# Design review: a minibinder for a ParB N-terminal domain-containing protein

The target was a ParB N-terminal domain-containing protein from Actinomycetes, possibly a single domain of it.

Target sequence: MTTNPLGLPLIDDVAGYAPRHEVTDPDKADDLAKDMAARGWQGAPLVVHRDYVQALTGVHRLAAAEEAEIAVPGVDVEELLAACDIDLWERRDSDLADLDLDEVLETLLAELPADVQTAYGIDLR

Starting binder sequence: SRFRVIHRFPGGLRVLFELENGVVFTSVIYYDPGVMSEEEAKRIAEEKLRMIEANLKEREERRQ

The predicted pose of the binder on its target:
């Protein structure tokens, strides 16, 4: 069951979006794929940057869903930030102007309320 | 708009995209070197870049 406590517009399937990094724990991805094959998608949608076709969370869940051949629900990071009163491009064009997009996104996701970060699986450590 | 490979790892490539609008970011292209050449993987990166450029053009047209 897909959780979405902020009620953000869902993107039906973000499979094929590029993950932030390589899979680091393949046993975790395999275990997740078995669970997904049995129960479908569980928990929060992936946070993605829709226009840039990038997946910002869920590297292991994305890999697992591809193996299990199930659709991956997503929410656009610009919508998520806006729901918390953060305008990505305004910030990028002002106080974050010296940062590349990867750094801007990491900075702004860290500014989200902690309960929102937990709810959408944002782990910035 | 262009890209360059910044890291090669066993399961793929990490690439840096530099867009005409000044946005810079990294991405990952997964491929199995036993199945596909690096040149073919780079063509996948080129296709992704074209898709992103099309998305941004469509977005800009909608805002006007």
């Amino acid at each position: 069951m897909t959780t979405n406590p902020l009620g953000l517009p869902l993107i039906d399937d973000v499979a094929g979006y590029a993950p932030r990094h390589e899979v680091t724990d393949p046993d975790k991805a395999d275990d997740l794929a078995k669970d997904m094959a049995a129960r479908g998608w569980q928990g929060a949608p992936l946070v993605v940057h829709r226009d840039y076709v990038q997946a910002l969370t869920g590297v292991h869940r994305l890999a697992a869903a591809e193996e299990a051949e199930i659709a991956v629900p997503g929410v656009d990071v610009e919508e998520l930030l806006a729901a918390c009163d953060i305008d990505l491009w305004e910030r990028r064009d002002s106080d974050l102007a010296d940062l590349d997009l990867d750094e801007v996104l990491e900075t702004l996701l860290a500014e989200l309320p902690a309960d929102v970060q937990t709810a959408y699986g944002i782990d910035l450590r | 708009s262009r890209f360059r490979v910044i890291h090669r790892f066993p399961g793929g490539l990490r690439v840096l995209f530099e867009l005409e609008n000044g946005v810079v970011f990294t991405s990952v292209i997964y491929y199995d070197p036993g199945v596909m050449s690096e040149e073919e993987a780079k063509r996948i990166a080129e296709e992704k870049l074209r898709m992103i450029e099309a998305n941004l053009k469509e977005r800009e047209e909608r805002r006007q």

All structures and binding effects described here were predicted by computation, and none was measured.

## 1. M51H

The first variant carried M51H, in helix 1 of the binder, and the predicted call was essentially no effect on binding. Methionine had rested against target V53, and histidine did the same. That contact apparently did not require a flexible, hydrophobic side chain, since a more polar ring served about equally well. The starting sequence remained the working design.

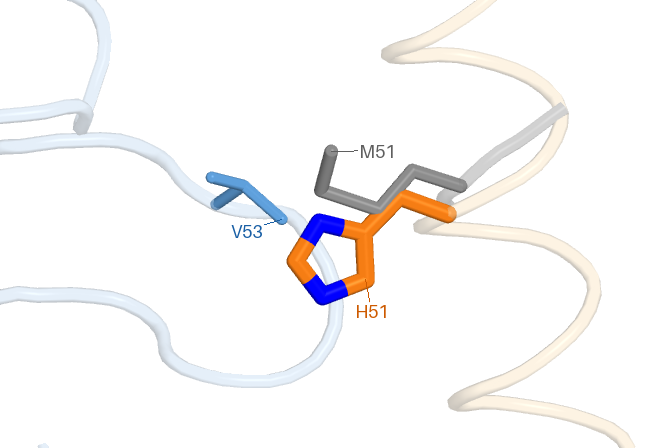
M51H beside target V53, with the old side chain in gray, the new one in orange and the target residue in blue. Only one of the repeated predictions is pictured each time, with dashes for its possible hydrogen bonds; the text goes by what most predictions agree on, which may be fewer bonds.

## 2. Y30Q

Variant Y30Q, on strand 3 of the binder, behaved in the predictions as an improved binder. Tyrosine had lain against target P19 and E22 and hydrogen-bonded to the backbone of target H21 and V23. Glutamine kept only the P19 contact, while nearby binder V28 also came to rest on that proline.

Losing hydrogen bonds does not explain an improvement. One possibility is that the slimmer side chain let the strand settle more comfortably against this target loop. Y30Q was carried into the working design.

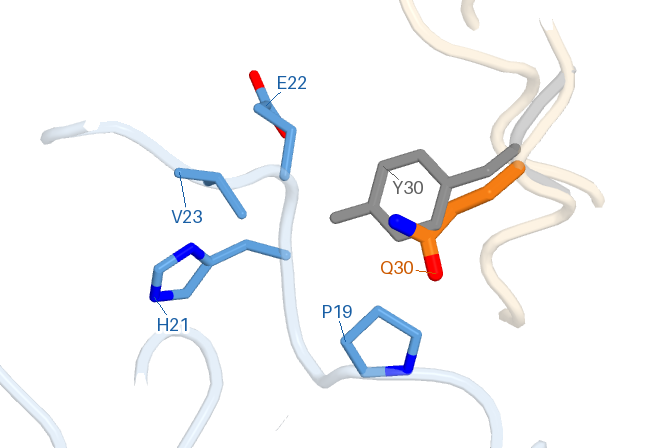
Y30Q with target P19, H21, E22 and V23.

## 3. F9M

F9M, on strand 1, likely made the binder looser than the working design, according to the prediction. Methionine still met target E22, as phenylalanine had, but binder V28 lost its contact with target P19. A flat, rigid ring may have supported this edge of the interface better than a flexible chain could. The binder kept F9.

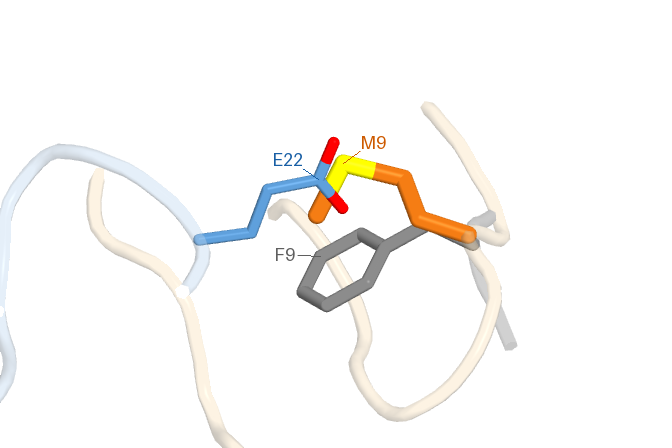
F9M next to target E22.

## 4. T26V

The computed effect of T26V, on strand 3, was to lower affinity. Threonine had hydrogen-bonded to target D102 through its backbone and its side chain. Valine preserved the backbone bond and added another to target Q54, but had no hydroxyl to offer D102.

Because these side chains are nearly the same shape, the result pointed to polarity: a hydroxyl probably suited the neighboring carboxylate better than a methyl group did. The change was dropped.

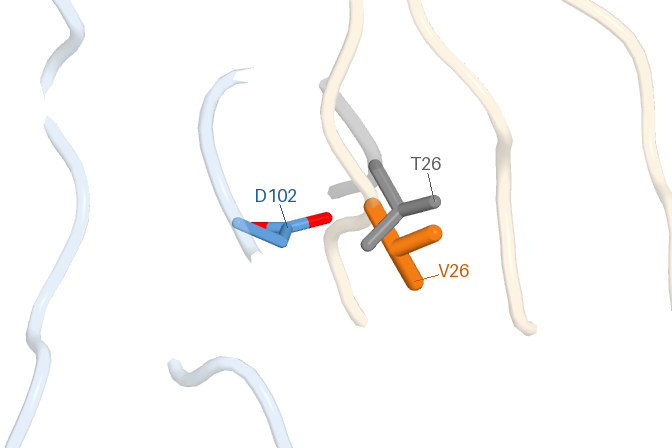
T26V alongside target D102.

## 5. F25Y

Between the working design and the F25Y variant, the better predicted binder was the working design, by a wide margin. From strand 3, phenylalanine had nestled against target Y52, Q54 and L101. Tyrosine stayed against Y52 and Q54 and hydrogen-bonded to the Y52 backbone, but no longer reached L101.

New hydrogen bonds also joined binder N21 to target Y52 and binder S27 to the backbone of target P19. Meanwhile, binder V23 parted from target W89, and binder V24 and T26 lost hydrogen bonds to target L101 and D102, respectively. Accommodating the hydroxyl may have shifted the strand at a cost the new bonds could not repay. F25 was retained.

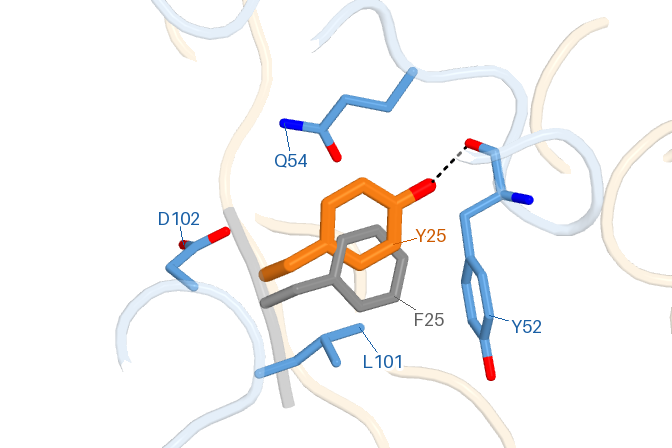
F25Y among target Y52, Q54, L101 and D102.

## 6. S27T

Next came S27T, also on strand 3, and the predicted call was reduced binding. Serine had hydrogen-bonded to target Q54, and so did threonine, leaving the loss unexplained by the contacts. The extra methyl group may have been awkward to fit into a confined spot. The working design kept S27.

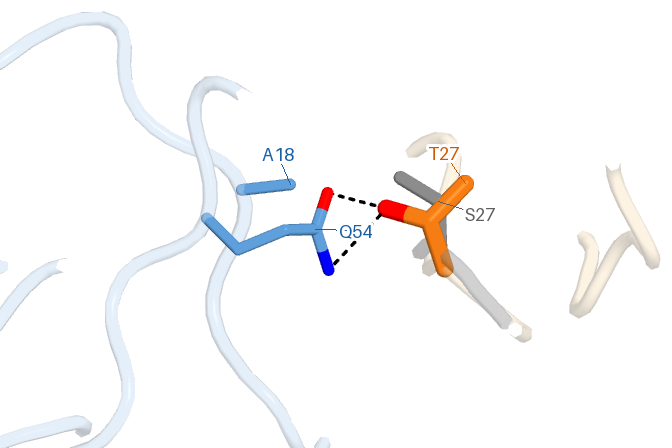
S27T with target A18 and Q54.

## 7. F9Q

Variant F9Q behaved as a compromised binder in the model. Where the phenylalanine on strand 1 had leaned on target E22, glutamine only grazed it, and binder V28 again came away from target P19.

A hydrophobic replacement and a polar one had now each fallen short, which suggested that the broad shape of the ring mattered more than hydrophobicity alone. The change was not kept.

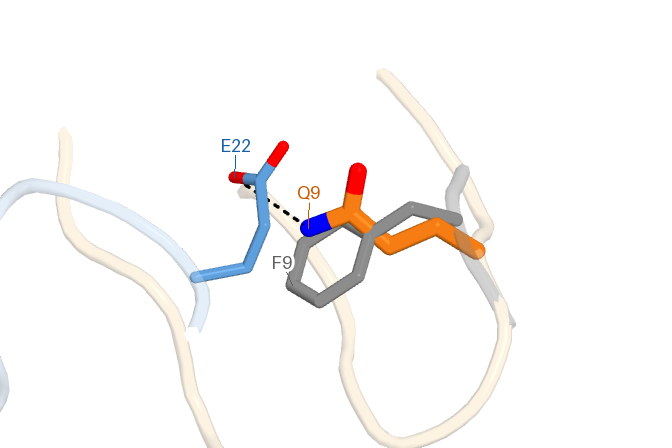
F9Q next to target E22.

## 8. M51E

M51E likely made the binder tighter than the working design, as modelled. Glutamate sat against target V53 from helix 1, just as methionine had, and elsewhere binder N21 gained a hydrogen bond to target Y52.

The unchanged local contact offered no clear explanation. Glutamate may have covered the valine with the hydrocarbon part of its side chain while leaving a favorable charge exposed, although no salt bridge to the target appeared. M51E joined Y30Q in the working design.

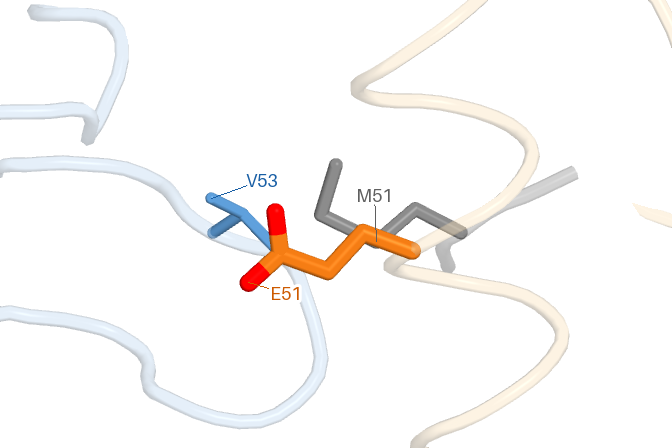
M51E beside target V53.

## 9. N55F

What N55F did was lower the predicted affinity sharply. In helix 1, asparagine had hydrogen-bonded to the backbone of target R50 and D51 while resting against D51. The phenylalanine variant could not be placed reliably on the target, so its contacts were unknown.

A bulky ring cannot reproduce the hydrogen bonds of an amide, and it may also have crowded this target loop. The binder kept N55.

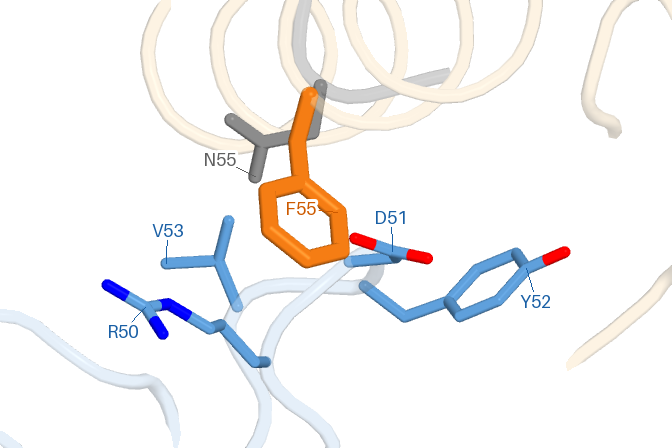
N55F laid onto the earlier design's pose, with target R50, D51, Y52 and V53.

## 10. S27E

Of the working design and the S27E variant, the working design was expected to bind far better. Glutamate gave up the hydrogen bond that serine had made from strand 3 to target Q54, and touched target A18 instead. Binder N21 lost its hydrogen bond to target Y52, binder Q30 lost its bond to the backbone of target V23, and binder I52 separated from target V53.

Such scattered losses suggested that the long, charged side chain fitted poorly and disturbed the seating of the whole binder. The change was discarded.

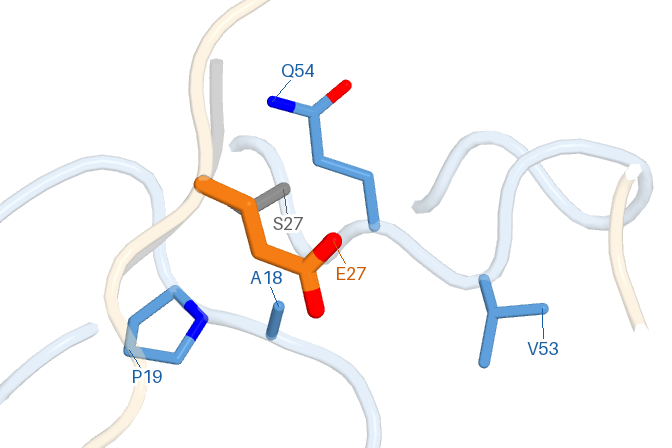
S27E with target A18, P19, V53 and Q54.

## 11. K48N

For K48N, in helix 1, the predicted call was enhanced binding. Lysine had reached out to hydrogen-bond with the backbone of target G16 and to touch target A18. Asparagine left those contacts and settled against target V53, while binder Q30 gained a close contact with target V23.

A short side chain has less freedom to lose on binding, so a compact contact with V53 may have been worth more than the long reach of lysine. Removing the positive charge could also have contributed. K48N entered the working design alongside Y30Q and M51E.

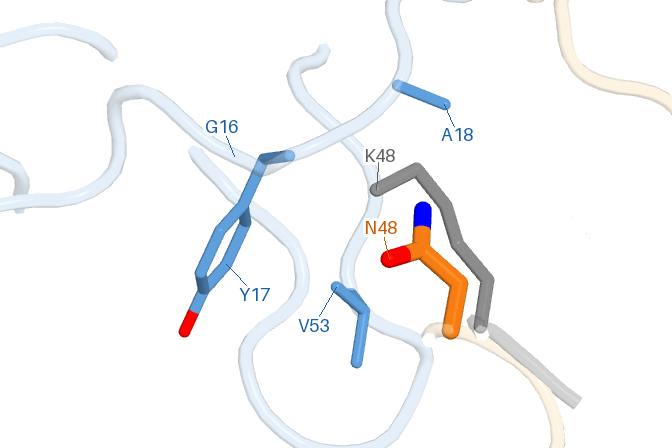
K48N with target G16, Y17, A18 and V53.

## 12. N55E

Variant N55E behaved as a severely compromised binder in the predictions. No dependable bound arrangement emerged to compare with the hold that asparagine had on the backbone of target R50 and D51.

Glutamate is longer, lacks the amide's hydrogen-bond donor and would bring a negative charge near target D51. Taken with N55F, this suggested that the helix position needed a small, neutral group able to bond to the target backbone. The working design was unchanged.

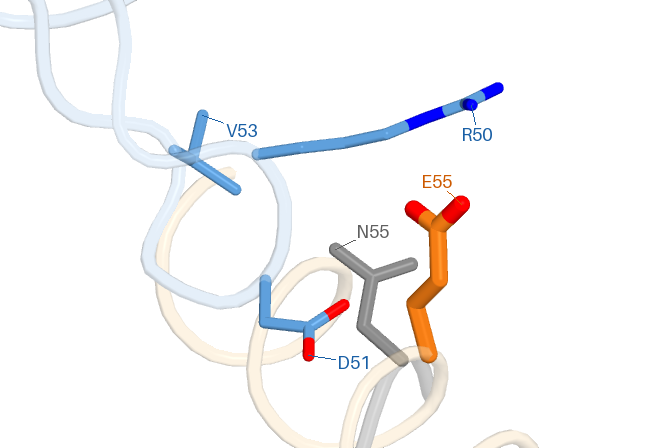
N55E laid onto the earlier design's pose, with target R50, D51 and V53.

## 13. G22Y

G22Y, at the start of strand 3, was predicted to leave the binder neither tighter nor looser than the working design. Glycine had scarcely reached target R92, and tyrosine made similarly faint contact.

The backbone of binder N21 gained a hydrogen bond to target R92, while binder V24 met target D100 and paired its backbone with that of target L101. In exchange, N21 lost its bond to target Y52 and binder Q30 stopped leaning on target V23. These shifts may have roughly cancelled, and G22 stayed.

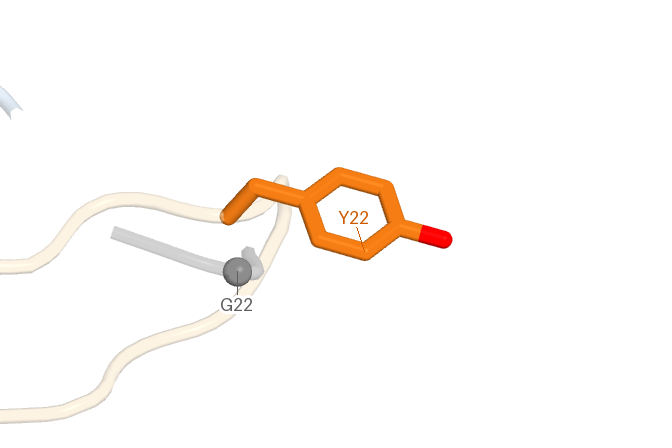
G22Y, with no target residue close enough to be drawn.

## 14. F25H

The effect of F25H was a steep fall in computed affinity. In the working design, this strand 3 phenylalanine lay against target Y52 and Q54. With histidine, the position of the binder was too uncertain for contacts to be read.

Histidine and tyrosine both preserved an aromatic ring while adding polarity, and both fared far worse. The site therefore seemed to prefer a nonpolar ring the size of phenylalanine, which was retained.

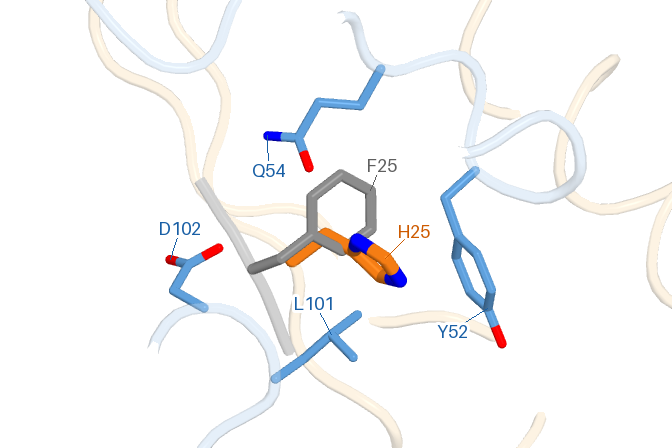
F25H laid onto the earlier design's pose, with target Y52, Q54, L101 and D102.

## 15. S27I

When the S27I variant was set against the working design, the working design was much the better predicted binder. Isoleucine traded serine's hydrogen bond to target Q54 for contact with target A18. Binder F25 also came off Q54, and binder R14 lost its salt bridge to target E22, although binder V24 gained contact with target D100 and a backbone bond to target L101.

Every replacement tried at this strand 3 position was larger than serine, and those that also lost the Q54 bond did worst. Small size and the hydroxyl probably both mattered, and S27 was kept.

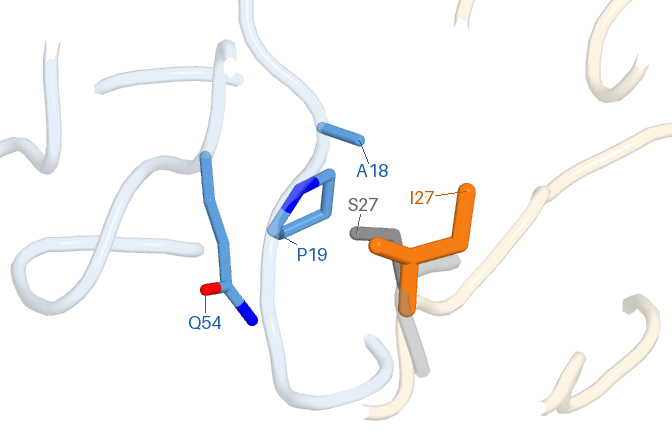
S27I with target A18, P19 and Q54.

## 16. E51Q

E51Q was examined next, and the predicted call was weaker binding. Glutamine touched target V53 from helix 1 as glutamate had, so the contacts did not account for the difference.

The two residues are close in size and differ mainly in charge. With methionine and histidine performing alike earlier and glutamate beating both methionine and glutamine, negative charge was the most plausible advantage here. E51 remained in the working design.

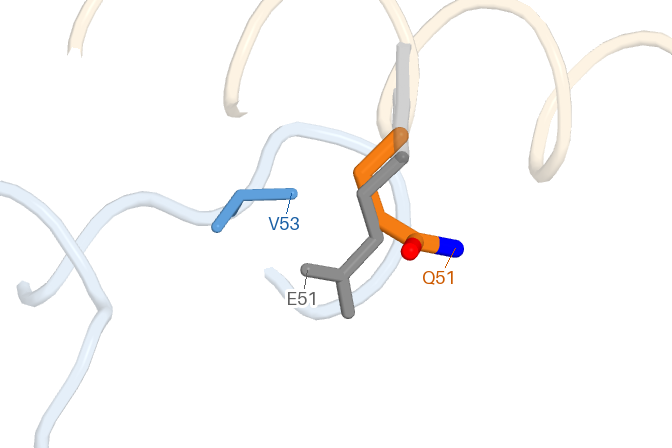
E51Q beside target V53.

## 17. L56E

Variant L56E, in helix 1, behaved as a poorer binder in the model. Leucine had pressed against target Y52, whereas glutamate hardly met it. Binder N21 lost its hydrogen bond to that tyrosine and binder V23 lost contact with target W89, though binder V28 gained contact with target P19.

A carboxylate was probably a poor substitute for hydrophobic cover over the tyrosine ring, especially with acidic target D51 nearby. L56 was retained.

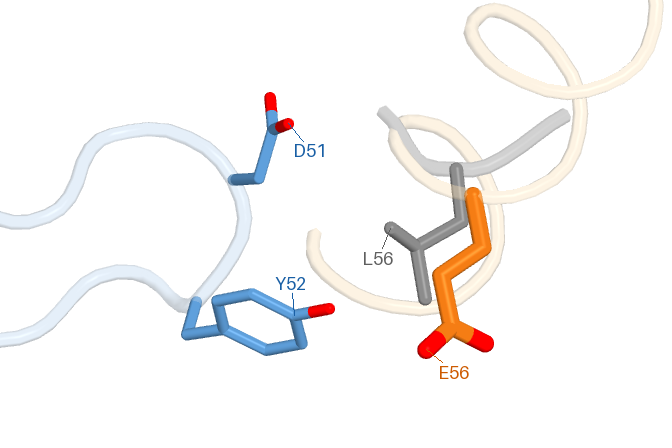
L56E with target D51 and Y52.

## The final design

The best design overall combined Y30Q, K48N and M51E. It was predicted to bind far better than the starting design, and its interface was modelled with confidence.

Final binder sequence: SRFRVIHRFPGGLRVLFELENGVVFTSVIQYDPGVMSEEEAKRIAEENLREIEANLKEREERRQ

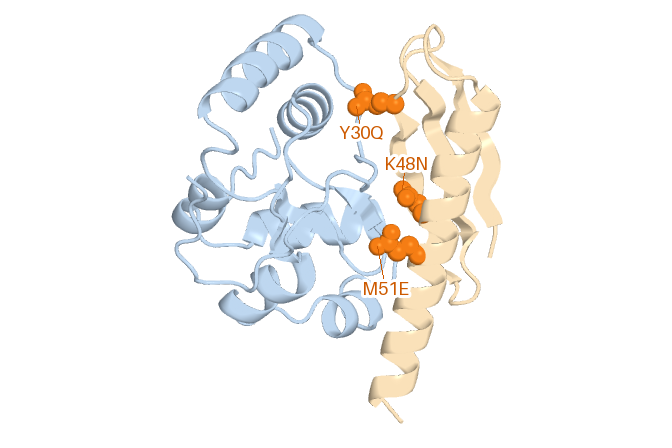
The whole final complex, with the target in pale blue, the binder in pale orange and the side chains that differ from the start as orange spheres.

## What this target wants from a binder

The predictions favored a strand and a helix working together around target Y52, V53 and Q54. Binder L19, V23, F25, I52 and L56 gave target Y52 a hydrophobic surround. Of these, only positions 25 and 56 were varied, and they preferred phenylalanine and leucine to more polar replacements.

Compact polar side chains were favored beside that core: binder S27 bonding to target Q54, and binder N55 bonding to the backbone of target R50 and D51. Threonine was preferred to valine at binder position 26, although its bond to target D102 was absent from the final model. Salt bridges ran from binder R14 to target E22 and from binder R59 to target D51 and E78, but their worth was untested.

Along the target loop from P19 to V23, the predictions favored phenylalanine at binder position 9 and glutamine over tyrosine at 30. Near target V53, they favored asparagine over lysine at binder position 48 and glutamate at 51. Added bulk at binder position 22 brought no clear benefit.

The changes to avoid, on these predictions, were above all a polar ring at binder position 25, a larger side chain at 27, and a bulky or acidic one at 55, followed by loss of the ring at 9, loss of the hydroxyl at 26 and a negative charge at 56.